Student: The target is a HEPN domain-containing protein from Thermoprotei: MAEYLKENAIDFFNNAKDNLSKGKYNLAMFSLEQALQLSLKYTLYQLTGTFEKTHDVKRLMKQVIEITKNKELERIMNEQNVLLDLIEQSYITARYLPYKYEENTVEKALKVVEEILHVLGII

The starting minibinder is: MSQFFFEVNVEVWVWQLMLQVLELFDIGEISPEVLRELYQKLDEIEDNSDNLEKTKEAVQSFLDYLEENGVEPSEEMKTIISRLQELINQ

A model of the two together, with the target as the first chain:
């Protein structure tokens, strides 16, 4: 049951890499946000048997940090706070036109999401 | 299927549809207004996932909007819609 959450998180992440390579930066950012959000929800489900229905990525990440005391996630949260805000906002902002993210921003977002997913054991 | 897993499945399929709708917009198949309306319909599906009858109504409203406004779903969208319909018609 829950394994499809992990599979879909990986699918969104791979979709983000593909869209970045094609110069589709808005699609890439949207997919990165979904990959991160779903990965955190899967992790919380594995830890507690449930998760909060929210789109607030930083709230979900704080919940994982509080349960696990994971120092790497805490470091990432502290060091990448602004970029995580931008990733979280992309769920909403991808709806507005013309909106565009720059390649460098998406590249940095992808690296941060990849690092988090590695720490969570998703990838 | 438990209520929790039903809600999670609905959420995932809605997110997949949001991605596909954004792809339609990116290739010029739908206008910014249609994109906004489709996103509102999809939000309604997710927001009502704790109530099967409301979920069915929200899915039907999304499908009605597509038909009434001449939005041709992509092949990927058709697959996702079918899976969502299977889920809600248990």

Where do they meet?

Tutor: Binder helix 1 runs from target Tyr45 and Phe51 past Phe12 to Leu27 and Phe30, while binder helix 2 reaches target Arg95. These structures and binding effects are predictions, and experiments might disagree. Each design mutates the parent, the best binder so far.

Student: Leu22 touches target Leu27 and Phe30, and Glu23 touches Leu27. Would L22F/E23F hold more firmly?

Tutor: No, less firmly, by prediction. No reliable pose emerges, so contacts cannot explain why.

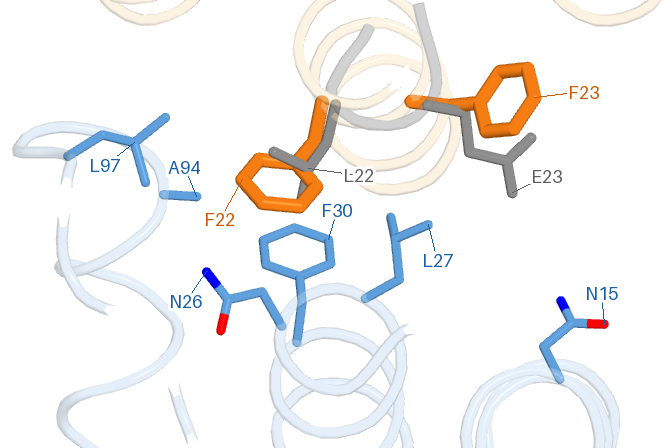
L22F/E23F near target Leu27 and Phe30, with old side chains gray, new ones orange and target residues blue. Throughout, dashed lines are the polar contacts of just the one model drawn; some don't hold up in repeat predictions, and the text doesn't count them.

Student: Glu46 grazes target Lys53, His55 and Tyr91. Does E46K bind more tightly?

Tutor: No, it is predicted to bind less tightly. Its placement is uncertain, though lysine might repel target Lys53.

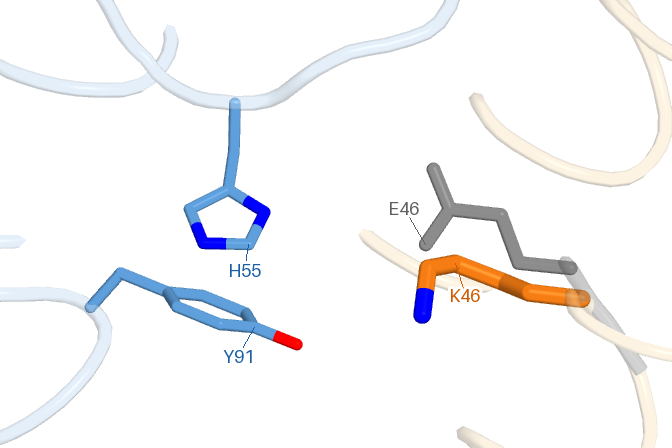
E46K beside target His55 and Tyr91.

Student: Binder Met1, in a loop, has no lasting target contact. Does M1R preserve, improve or reduce binding?

Tutor: Predicted binding is preserved. Arginine finds no steady partner either, which probably explains it. The parent stays.

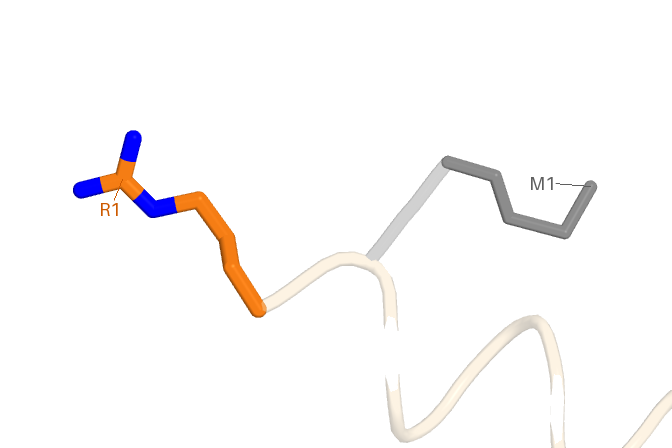
M1R, with the old binder laid onto the new pose and no target residue nearby.

Student: Phe25 touches target Leu97, and Asp26 pairs with target Lys24 and touches Leu27. Would F25W/D26I/E46K, which also replaces the peripheral Glu46, grip better?

Tutor: No, the computed grip is far weaker, with no dependable pose. Removing two acids near target lysines may contribute.

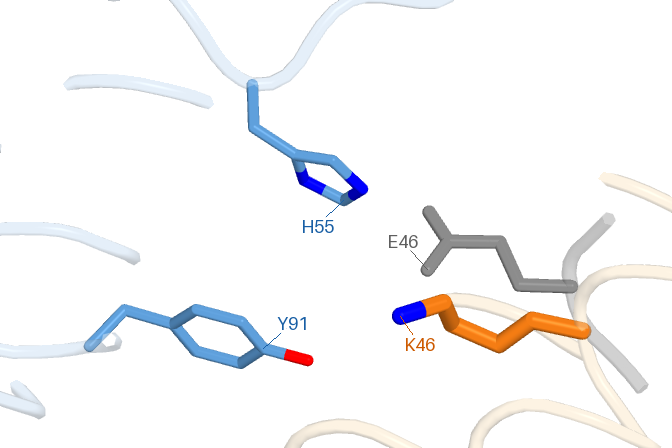
E46K, one of this design's mutations, with target His55 and Tyr91.

Student: Does L22F alone, against target Leu27 and Phe30, tighten binding?

Tutor: No, modelled binding loosens even with Glu23 retained. The pose is unresolved, but the ring may be too bulky here.

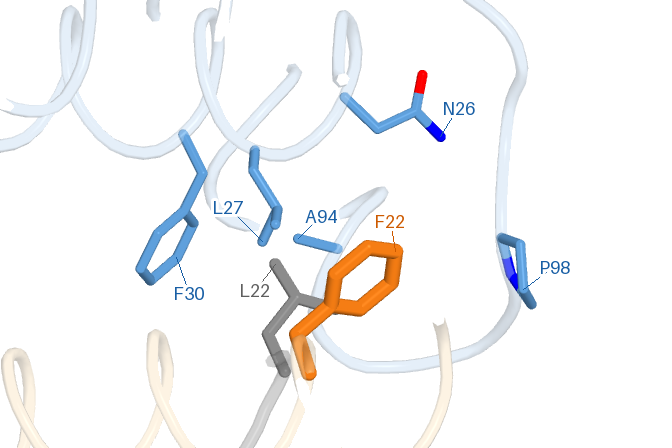
L22F among target Leu27, Phe30 and Ala94.

Student: Ile27 on helix 1 has no steady partner, and Tyr39 on helix 2 rests against target Arg95. What follows I27D/Y39F?

Tutor: Predicted binding improves greatly, and this becomes the parent. Asp27 forms a salt bridge with target Lys24, as does binder Glu23, while Asp26 gives up its own. Phe39 meets target Phe30, Ala94 and Arg95. Charge pairing and nonpolar packing may both help, but their effects are not separated.

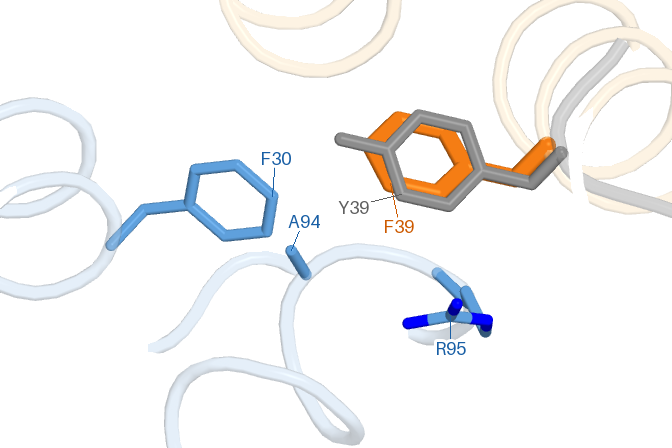
Y39F with target Phe30, Ala94 and Arg95.

Student: Phe4 lies against target Tyr45 and Phe51, while Gln16 hydrogen-bonds to target Asn8 and touches Phe12. Would F4I/Q16I hold more firmly?

Tutor: No, far less firmly in the model. Ile4 touches target Thr50 and Phe51 but leaves Tyr45. Ile16 keeps target Phe12, yet its side chain cannot hydrogen-bond. Either loss could matter.

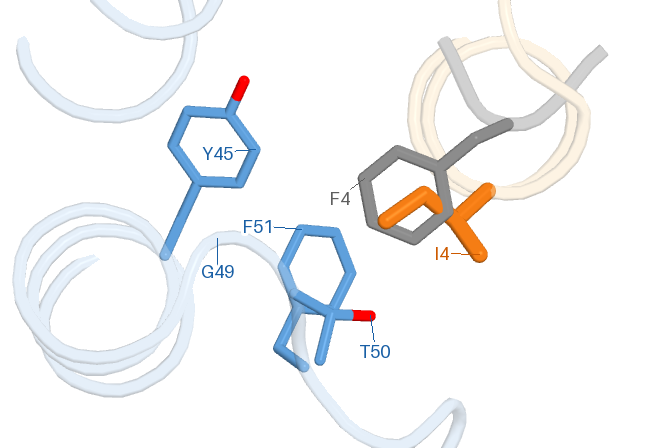
F4I near target Tyr45, Thr50 and Phe51.

Student: F4Y/D26V/F39D changes that same Phe4, Asp26 on target Leu27, and Phe39 on target Phe30, Ala94 and Arg95. Is binding tighter?

Tutor: No, it is expected to be much looser. Tyr4 adds a hydrogen bond to target Phe51's backbone, Val26 touches target Lys24 and Leu27, and Asp39 pairs with target Arg95. These gains may not repay the loss of Phe39's ring.

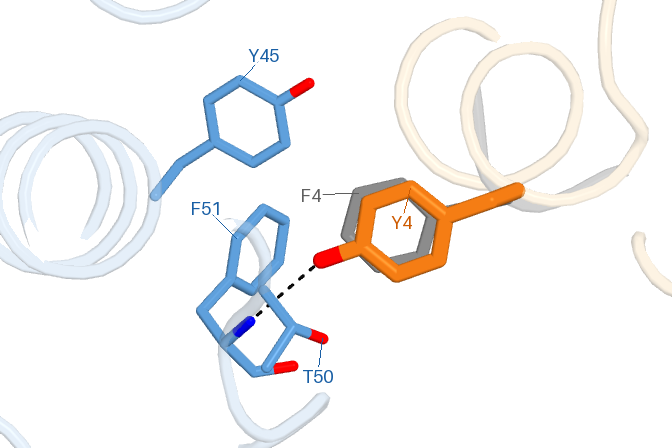
F4Y beside target Tyr45, Thr50 and Phe51.

Student: Trp15, midway along helix 1, contacts target Phe12, Gln34, Gln37, Leu38 and His55. How does binding fare with W15A?

Tutor: It improves in the prediction, and the mutation is carried forward. Ala15 touches only target Phe12 and Gln34. Reduced contact does not explain a gain, but perhaps the large ring crowds this partly polar patch.

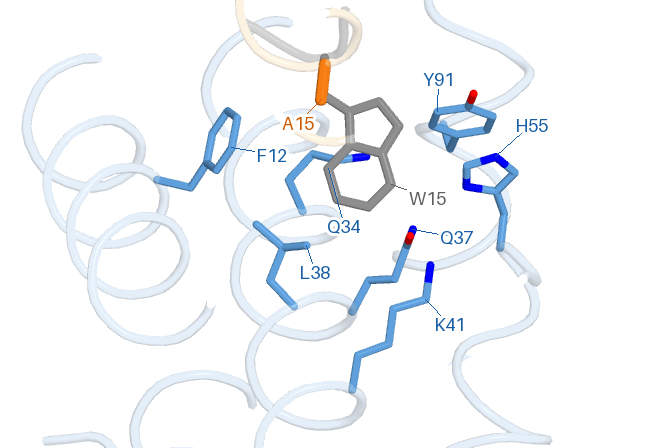
W15A facing target Phe12, Gln34, Gln37, Leu38 and His55.

Student: Phe4 still meets target Tyr45 and Phe51, and Glu11 pairs with target Lys41. Would F4L/E11T strengthen the hold?

Tutor: No, the computed hold weakens. Leu4 touches target Met1 and Tyr45, and Thr11 only brushes the surface. Losing the ring, the salt bridge or both is the likely cost.

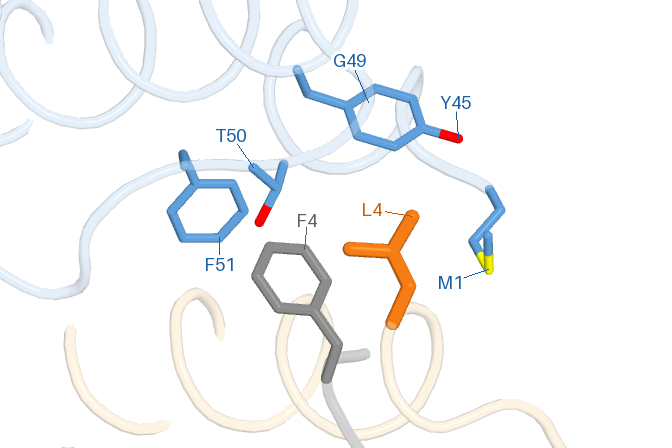
F4L with target Met1, Tyr45 and Phe51.

Student: F4R/L22P/L35K replaces that ring again, Leu22 on target Leu27, Phe30 and Ala94, and Leu35, which skims target Ala94 and Arg95. Does it bind more tightly?

Tutor: No, far less tightly, by prediction. Arg4 hydrogen-bonds to target Phe51's backbone but loses Tyr45, Pro22 retains only target Leu27, and Lys35 hardly reaches target Leu97. Proline probably also distorts helix 1.

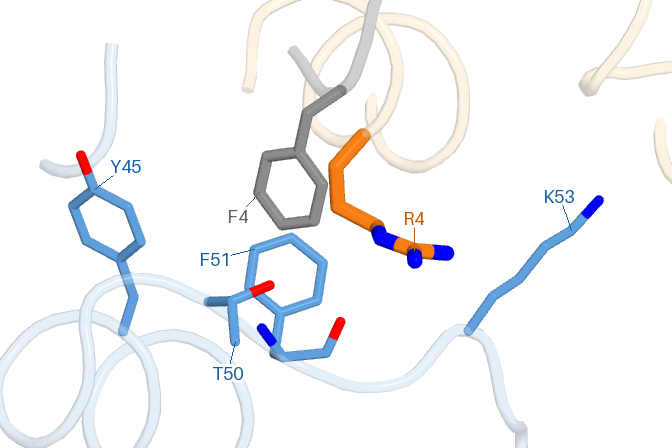
F4R near target Tyr45, Phe51 and Lys53.

Student: What does L35Y do at that lightly touching helix 2 position?

Tutor: Modelled binding is preserved, and the parent stays. Tyr35 hydrogen-bonds to target Ala94's backbone and lies against Leu97 and Pro98. The cost of taking its hydroxyl out of water may offset those contacts.

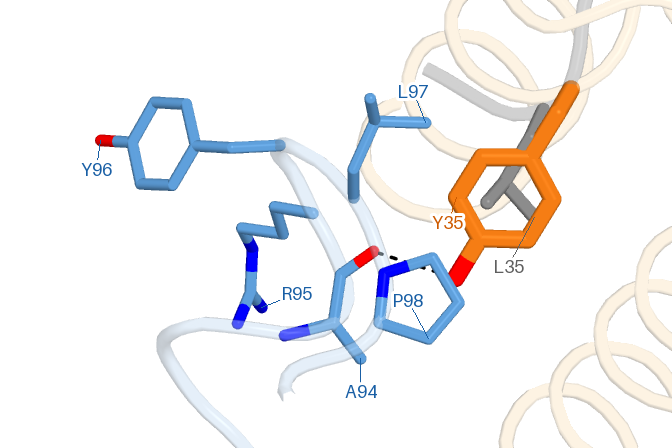
L35Y alongside target Ala94, Leu97 and Pro98.

Student: Leu19 nestles among target Phe12, Leu27 and Phe30, while Arg36 grazes target Arg95. Would L19E/R36H hold more firmly?

Tutor: No, less firmly in the model. Glu19 hydrogen-bonds to target Asn15 and Ser31 but loses Leu27, and His36 remains marginal. A charge probably sits poorly between the target's aromatic rings.

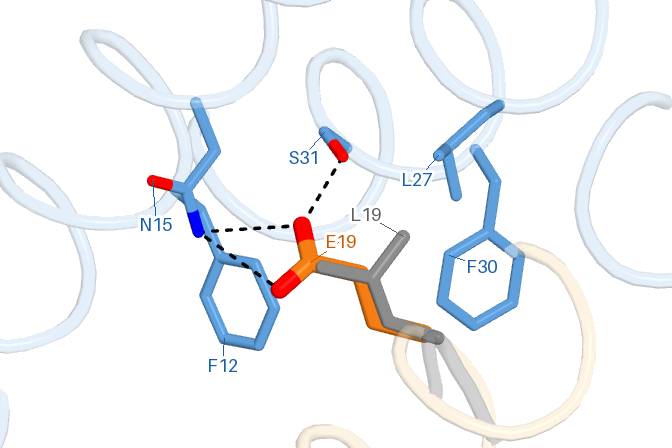
L19E amid target Phe12, Asn15, Leu27, Phe30 and Ser31.

Student: Early in helix 1, Phe5 touches target Met1, Ala2 and Tyr45. Asn9 and Trp13 touch target Tyr4, with Trp13 also hydrogen-bonding to it. Is F5E/N9I/W13H tighter?

Tutor: Yes, it is predicted to be tighter, and it becomes the parent. Glu5 keeps only target Met1, which binder Phe4 and Val8 now also reach. Ile9 leans on target Tyr4, and His13 keeps the hydrogen bond. Isoleucine may suit that ring better, though no mutation can be credited alone.

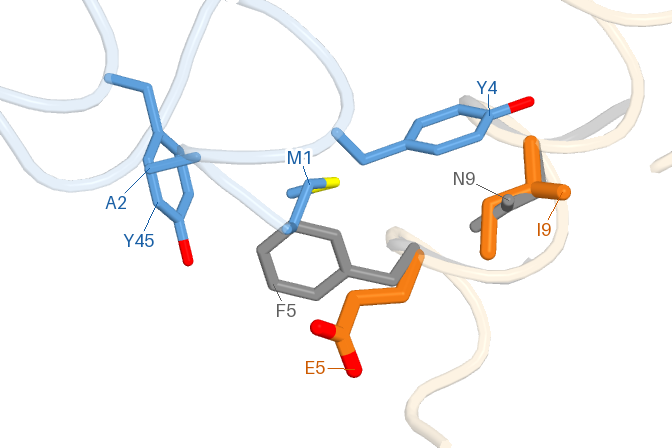
F5E/N9I near target Met1, Ala2, Tyr4 and Tyr45.

Student: Glu7 forms a salt bridge with target Lys53. How does E7D affect binding?

Tutor: Computed binding is preserved, and the parent stays. The shorter Asp7 scarcely reaches that lysine, suggesting the bridge is dispensable.

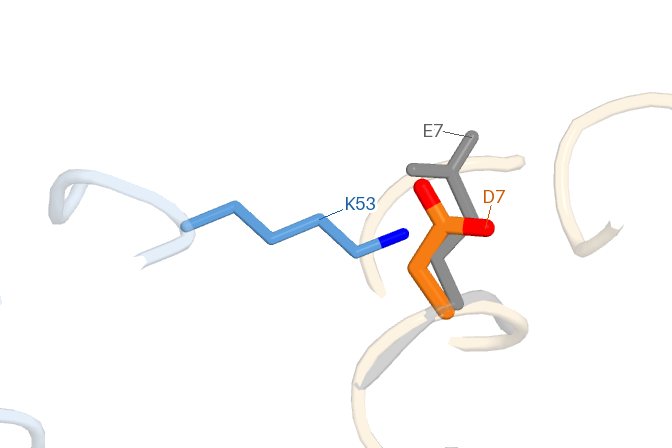
E7D beside target Lys53.

Student: Val8 touches target Met1 and Phe51, Leu19 meets target Phe12, Leu27 and Phe30, and Ser49, in a loop, brushes target Lys53. Would V8M/L19V/S49E grip more firmly?

Tutor: No, the expected grip is weaker. Met8 adds target Leu5 and Glu49 pairs with target Lys53, but Val19 loses target Leu27. Valine may underfill that patch, though the other mutations could contribute.

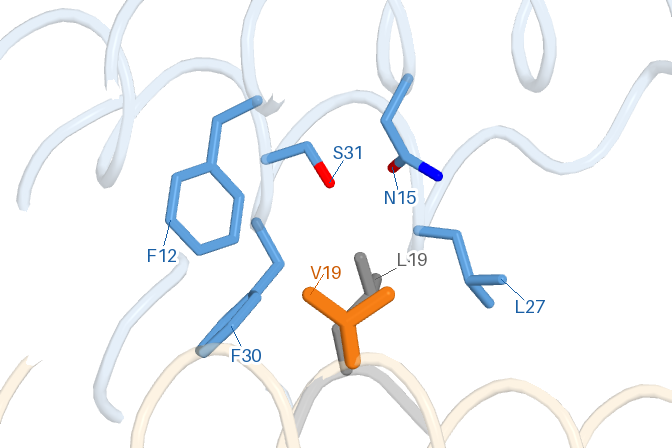
L19V with target Phe12, Leu27 and Phe30.

Student: Which design ranks highest overall?

Tutor: The one carrying F5E/N9I/W13H/W15A/I27D/Y39F, predicted to bind far better than the start: MSQFEFEVIVEVHVAQLMLQVLELFDDGEISPEVLRELFQKLDEIEDNSDNLEKTKEAVQSFLDYLEENGVEPSEEMKTIISRLQELINQ

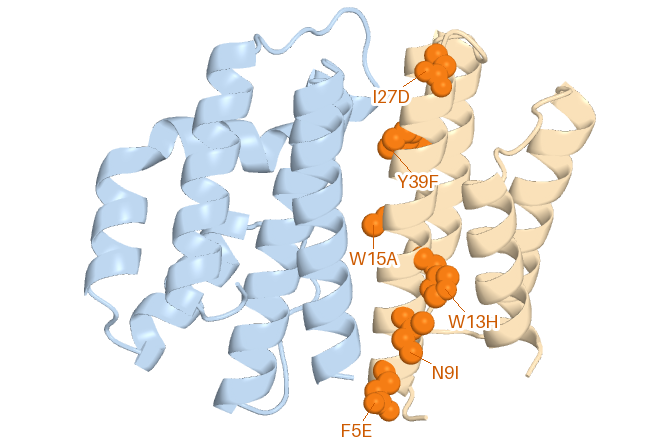
The final complex, target pale blue and binder pale orange, with side chains that differ from the start as orange spheres.

Student: What does this target want from a binder?

Tutor: The predictions favor a nonpolar core, with Leu19 and Leu22 over target Phe12, Leu27 and Phe30, and Phe39 against target Ala94 and Arg95. Farther along, they favor Phe4 by target Phe51, Ile9 and His13 by target Tyr4, and a small Ala15. The preferred design also pairs Glu23 and Asp27 with target Lys24, Glu11 with target Lys41, and Gln16 with target Asn8.

They disfavor tryptophan at binder position 15, phenylalanine at 22 and lysine at 46. Combined mutations also caution, less certainly, against proline at 22, acids at 19 or 39, and replacing Phe4. Extra hydrogen bonds or salt bridges do not reliably improve predicted binding, especially where nonpolar packing is lost.